Mutating an antibody Fv against a NIPSNAP family protein

The starting design was an antibody Fv that laid its heavy CDR-H3 loop between the strands and helices of a NIPSNAP family protein from an Acidimicrobiaceae bacterium. No binding was measured: every structure and outcome here came from computational prediction.

Target: MMTTQLRRYDIADKAGLDRLVAWFPKLIPVREKYGFSVDWAFADYEHLQFIWSVSHDGDFDAAMVEYDPSPERAEAFAGFDNPITGMKVGFVDRVV

Starting design: VH: EVQLVESGGGLVQPGGSLRLSCAASGFTFGFVFMHWVRQAPGKGLEWVASINPNSKKQYYADSVKGRFTISADTSKNTAYLQMNSLRAEDTAVYYCARSEYDVDSDDGNIFDYWGQGTLVTVSS VL: DIQMTQSPSSLSASVGDRVTITCRASQSIGRSVAWYQQKPGKAPKLLIYSAFILQSGVPSRFSGSRSGTDFTLTISSLQPEDFATYYCQQAYDPPLTFGQGTKVEIK

Numbering is sequential along each chain. Antibody residues are labelled heavy or light, and all others belong to the target. Heavy Val103 sat among hydrophobic side chains, while heavy Asp102, Asp104 and Asp106 paired with target arginines. CDR-H1 and CDR-H2 met the stretch from Asn82 to Gly86, and the light chain reached from Asp61 and Asp68 to Lys88 and Phe91. Each mutant was made from, and compared with, the best design so far, called the template.

The first mutant was heavy G30A/D104E. Heavy Gly30 had no steady contact, whereas heavy Asp104 formed salt bridges with Arg31 and Arg73 and hydrogen-bonded to Tyr67 and Arg7. With this pair, predicted binding got far worse. The mutant could not be placed reliably on the target. Glutamate keeps the charge but may have been too long for that network, although the alanine could also have contributed.

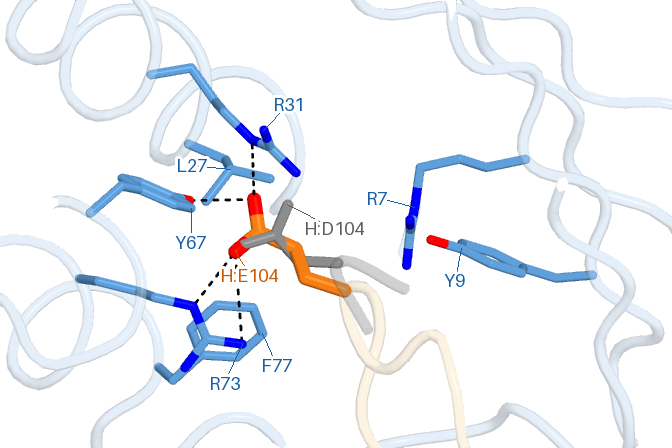
Heavy D104E beside target Arg31, Tyr67 and Arg73, with the old side chain gray, the new one orange and target residues blue. Here and below, any dashes link polar atoms that lie close in one sampled model; only those that persist from model to model count as bonds in the text.

Heavy Y101D replaced a tyrosine that packed against Ile84 and Met87 and hydrogen-bonded through its backbone to Asn82. Following this mutation, the target was predicted to be bound less well. Again the modelled pose was uncertain. A short, charged side chain was probably a poor substitute for a ring on that nonpolar surface.

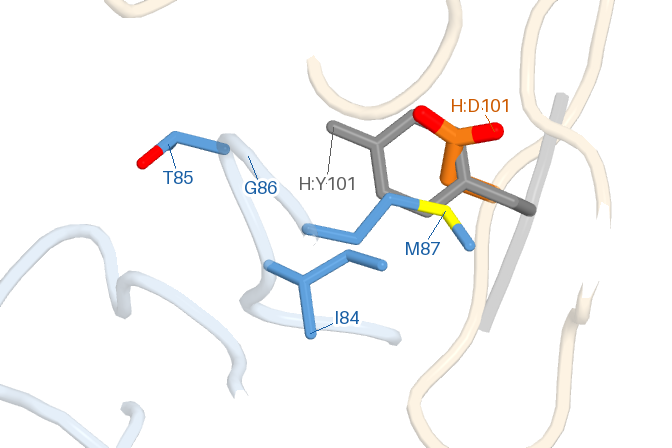
Heavy Y101D with target Ile84 and Met87.

In CDR-H2, heavy N52K changed an asparagine that touched Thr85 and hydrogen-bonded to its backbone. The predicted change in binding was a large increase, and this mutant became the template. The lysine reached the backbone of Asn82 and Ile84, while heavy Phe33, Lys57 and Tyr59 took up contacts with Thr85 and heavy Ser55 let go. A long side chain ending in a hydrogen-bond donor apparently suited this loop's exposed carbonyls.

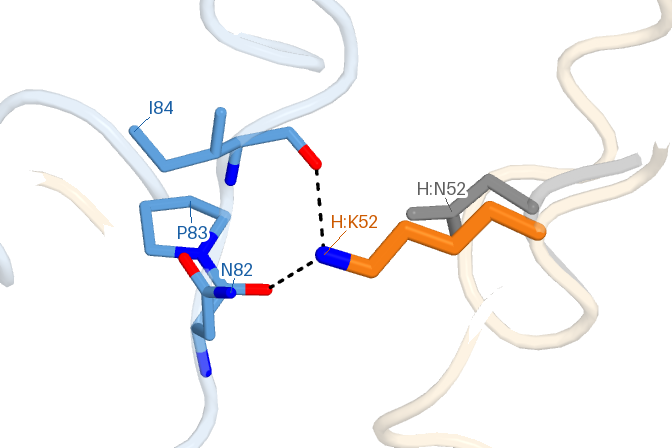
Heavy N52K with target Asn82, Pro83 and Ile84, the old binder superimposed on the new pose.

Heavy D106T altered an aspartate that bonded to Gln5 and formed a salt bridge with Arg7. In silico, it lowered affinity. Threonine only grazed those residues, and light Arg66 also lost its salt bridge with Asp61. The negative charge facing Arg7 seemed to matter.

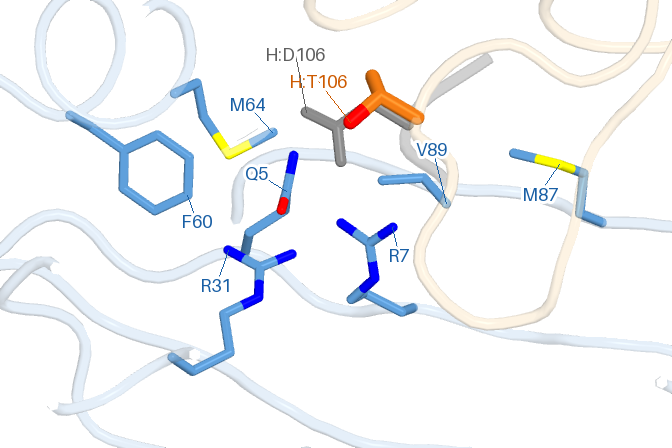
Heavy D106T with target Gln5, Arg7 and Met87.

Next came heavy F31H/D104M. Heavy Phe31 now rested on Asp81, and heavy Asp104 still held Arg31, Arg73 and Tyr67. When these were changed together, predicted binding got worse. The histidine hydrogen-bonded to Asp81, but the methionine found no stable contact. Losing the aspartate's polar network was the likelier cause, though this pair could not separate the two effects.

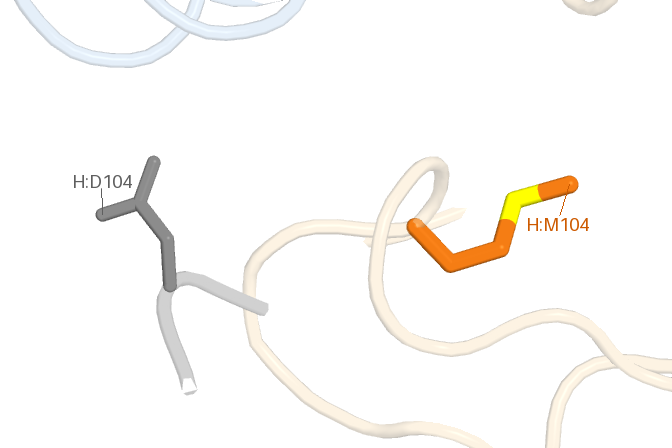
Heavy D104M, with the old binder superimposed on the new pose and no target residue near enough to draw.

Heavy V103P/light F52L involved both chains. Heavy Val103 lay against Tyr9, Leu20, Trp23, Phe50, Phe77 and Ile84, and light Phe52 against Asp61. Afterwards the target was predicted to be bound better, and both mutations entered the template. Proline kept the backbone hydrogen bonds to Tyr9 and Trp52 and much of the packing, adding Phe80, while the leucine added Val65. Proline's compact ring may have filled the pocket and stiffened the loop, but neither mutation was tested alone.

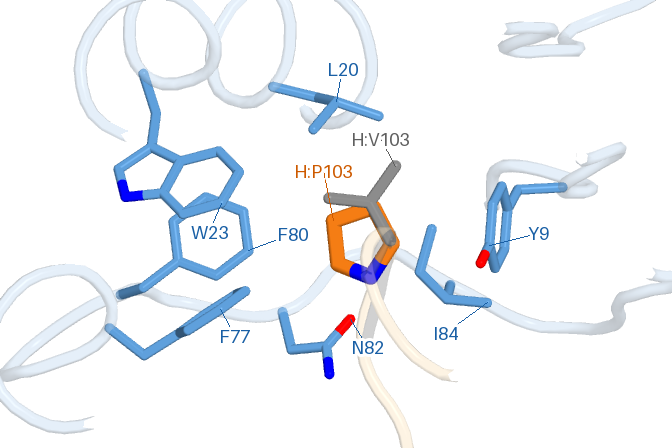
Heavy V103P among target Tyr9, Leu20, Trp23, Phe77, Phe80 and Ile84.

Light G30A put a methyl group on a glycine that only brushed Val89, Gly90 and Phe91. Computed binding showed essentially no change, and the template stayed. The alanine packed on Phe91, while heavy Lys52 lost its bond to Asn82. A small added contact at the rim appeared to be worth little.

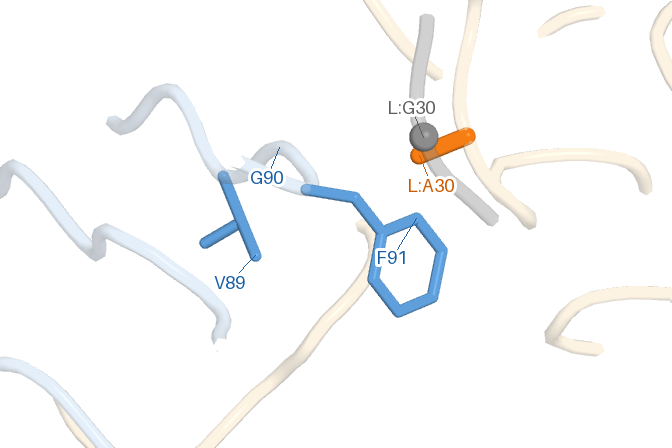
Light G30A next to target Val89, Gly90 and Phe91.

Light Y92K replaced a CDR-L3 tyrosine lying on Lys88 and Val89. In the model, affinity dropped sharply. The lysine hardly reached Val89, and heavy-chain contacts from Asp81 to Thr85 shifted. The mutation removed a broad packing surface and put a positive charge near Arg8 and Lys88, either of which could have hurt.

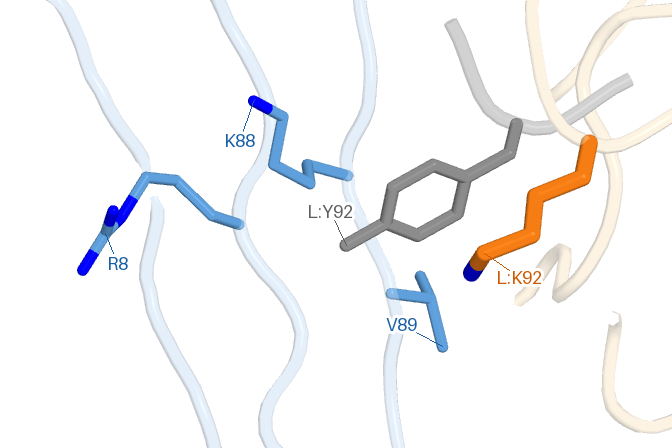
Light Y92K with target Arg8, Lys88 and Val89.

In heavy K57H/D102R, the original lysine touched Thr85, and the aspartate paired with Arg73 and packed on Phe77. For this mutant, predicted binding got much worse. The histidine kept Thr85 and added Ala12. The arginine found a salt bridge with Asp68 but sat close to Arg73, and heavy Asp104 lost its packing there. Charge repulsion was a plausible cause, although the histidine's share was unknown.

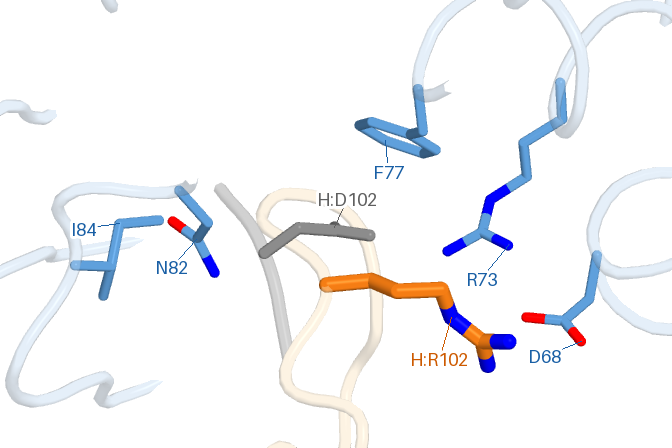
Heavy D102R with target Asp68, Arg73 and Phe77.

Light R31Y changed an arginine that paired with Asp61 and lay across Met64 and Phe91. Following it, the target was predicted to be bound about as well as before, so the arginine stayed. Tyrosine hydrogen-bonded to Asp61 and packed on Phe60, Met64 and Phe91. Either side chain could apparently supply both a nonpolar surface and a donor for the carboxylate.

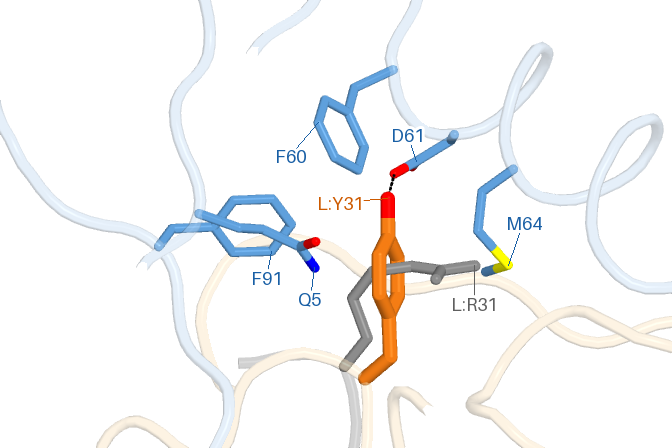
Light R31Y with target Phe60, Asp61, Met64 and Phe91.

Light I29Y/I53L exchanged two isoleucines: light Ile29 skimmed Val89, and light Ile53 packed on Val65 and Asp68. The predicted change in binding was a decrease. The tyrosine made no lasting contact, while the leucine kept both partners and added Met64. Some heavy-chain contacts shifted too, but the contacts did not clearly explain the result.

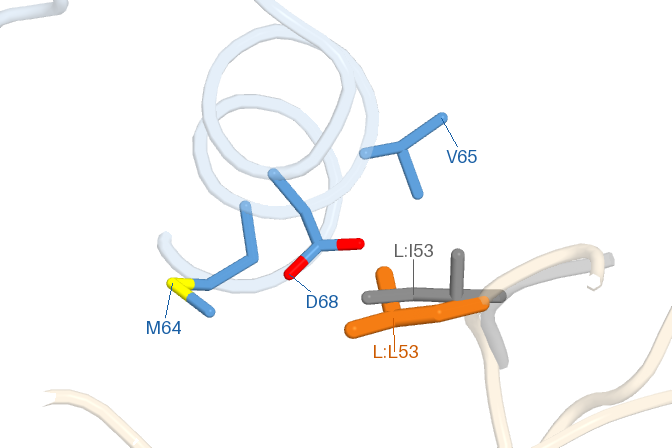
Light I53L with target Met64, Val65 and Asp68.

Heavy F31H was then made alone, at the phenylalanine resting on Asp81. In silico, it raised affinity, and it joined the template. Histidine hydrogen-bonded to Asp81, which a phenyl ring cannot do, so a polar ring probably suited this acidic spot. The result also pointed to heavy D104M as the cause of the earlier double mutant's decline.

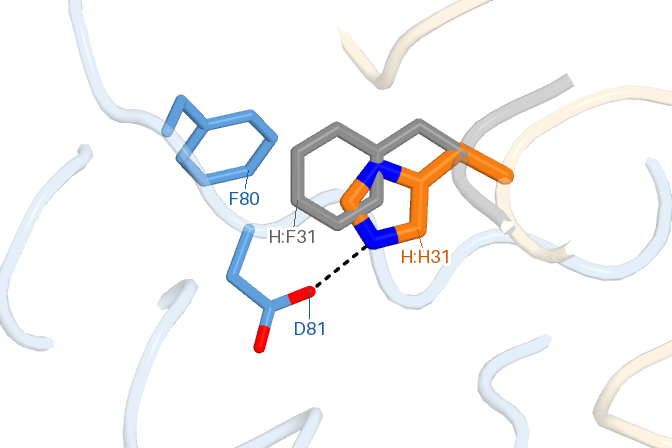
Heavy F31H beside target Phe80 and Asp81.

Heavy N109Y enlarged a CDR-H3 residue that had no consistent target contact. Here, predicted binding got far worse. The tyrosine hydrogen-bonded to the Met87 backbone, but heavy Tyr101 and Ser105 lost packing on Gly86 and Met87, and heavy Asp107 came close to the like-charged Asp68. The loop, as it then stood, may have accommodated the ring only by shifting unfavorably.

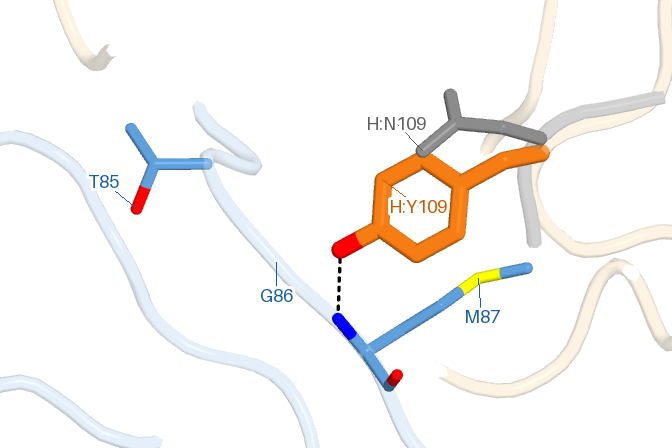
Heavy N109Y with target Thr85, Gly86 and Met87.

Heavy P103R replaced the proline enclosed by Leu20, Trp23, Phe80 and Ile84. After this mutation, the target was predicted to be bound far less well. Arginine made only glancing contact with Phe77 and Asn82, and the backbone bonds to Tyr9 and Trp52 disappeared. The hydrophobic pocket presumably could not house a long, charged side chain.

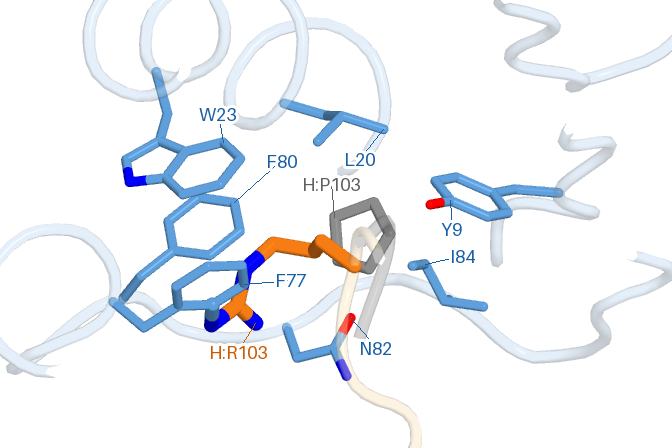
Heavy P103R with target Leu20, Trp23, Phe77, Phe80, Asn82 and Ile84.

Heavy G108P/N109Y combined the same tyrosine with a change at the neighboring glycine, which lightly touched Met87; heavy Asn109 still had no steady partner. Computed binding showed an increase, and both mutations were carried forward. Proline packed on Met87, tyrosine again bonded to its backbone, and heavy Tyr101 shifted from Gly86 toward Asn82 and Ile84. Since the tyrosine alone had fared badly on the same template, the proline made the difference, perhaps by shaping the loop to fit the ring. Whether proline would have sufficed alone was not tested.

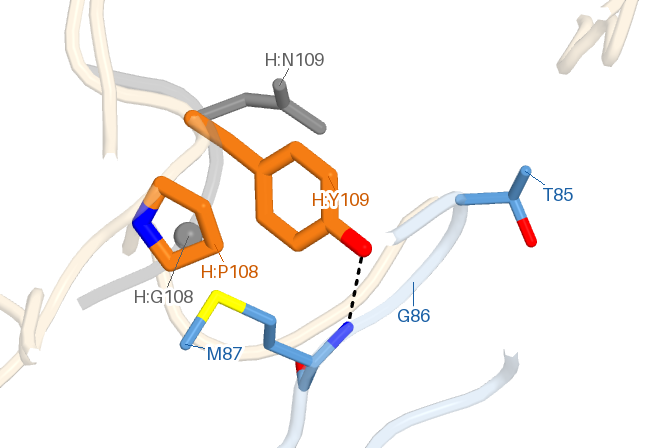
Heavy G108P and N109Y with target Thr85, Gly86 and Met87.

Heavy P103G removed the ring that now packed on Leu20, Trp23, Phe77, Phe80, Asn82 and Ile84. In the model, this lowered affinity. Glycine kept the backbone bond to Tyr9 but none of the packing, suggesting that the pocket needed filling.

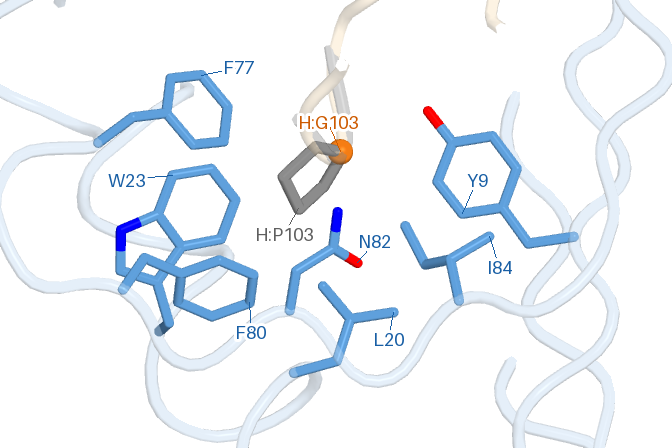
Heavy P103G with target Tyr9, Leu20, Trp23, Phe77, Phe80 and Ile84.

Heavy K52N restored the original asparagine where lysine bonded to the Asn82 and Ile84 backbone. With this reversion, predicted binding got worse. Asparagine only packed on Thr85, and heavy Phe33, Lys57 and Tyr59 lost their contacts there. This supported the idea that lysine's reach seated the surrounding residues.

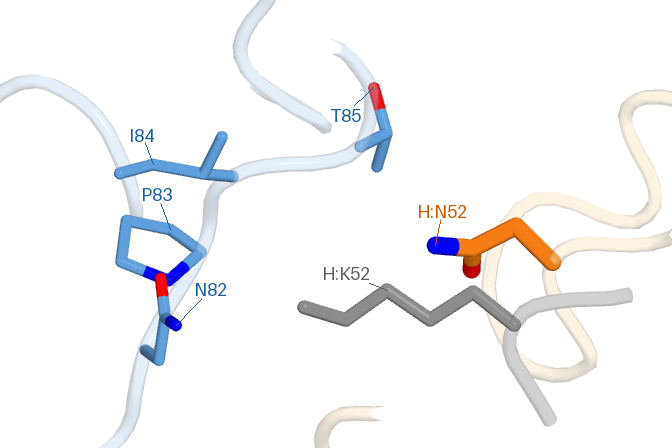
Heavy K52N with target Asn82, Ile84 and Thr85.

Heavy Y101L replaced the tyrosine that packed on Asn82, Ile84 and Met87 and hydrogen-bonded to Asn82 and the Ile84 backbone. Following it, the target was predicted to be bound less well. Leucine kept the Asn82 bond and the packing on Ile84 and Met87, but lost the Ile84 hydrogen bond and the Asn82 packing. Together with the aspartate mutant, this suggested that the site needed tyrosine's size and hydroxyl as well as its hydrophobicity.

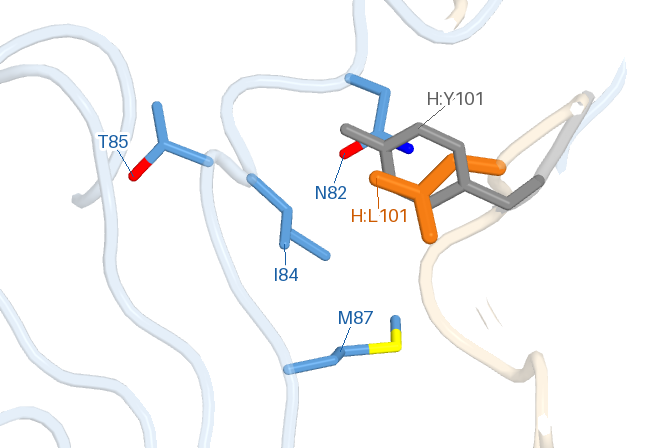
Heavy Y101L with target Asn82, Ile84 and Met87.

The best design overall carried heavy F31H/N52K/V103P/G108P/N109Y and light F52L. It had a confidently modelled interface and was predicted to bind far better than the start.

Final design: VH: EVQLVESGGGLVQPGGSLRLSCAASGFTFGHVFMHWVRQAPGKGLEWVASIKPNSKKQYYADSVKGRFTISADTSKNTAYLQMNSLRAEDTAVYYCARSEYDPDSDDPYIFDYWGQGTLVTVSS VL: DIQMTQSPSSLSASVGDRVTITCRASQSIGRSVAWYQQKPGKAPKLLIYSALILQSGVPSRFSGSRSGTDFTLTISSLQPEDFATYYCQQAYDPPLTFGQGTKVEIK

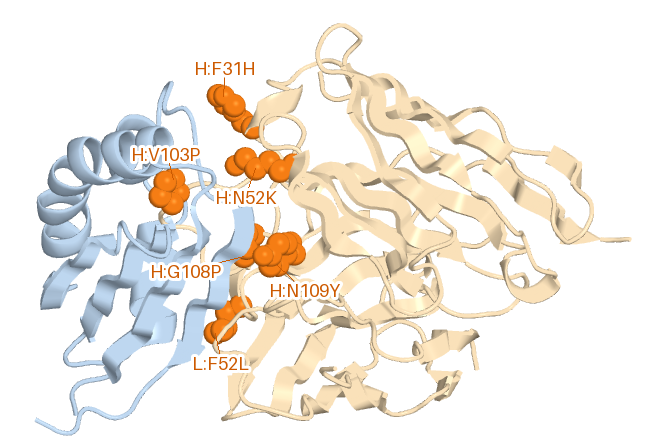
The final complex, with the target pale blue, the binder pale orange and side chains that differ from the start as orange spheres.

The predictions favored an interface built around CDR-H3, with a compact nonpolar residue at heavy 103 filling the pocket of Leu20, Trp23, Phe77, Phe80 and Ile84. Around it they favored aspartates at heavy 102, 104 and 106, facing Arg73, Arg31 and Arg7, with the clearest evidence at 104 and 106. The stretch from Asp81 to Met87 suited hydrogen-bond donors: histidine at heavy 31, lysine at heavy 52, tyrosine at heavy 101, and tyrosine at heavy 109 when proline preceded it. Tyrosine was preferred at light 92, whereas light 30 and 31 tolerated the changes tried. The predictions argued against charging or emptying the pocket, altering the aspartates, placing positive charge beside Arg73 or Lys88, and adding bulk to CDR-H3 without a loop shaped to carry it.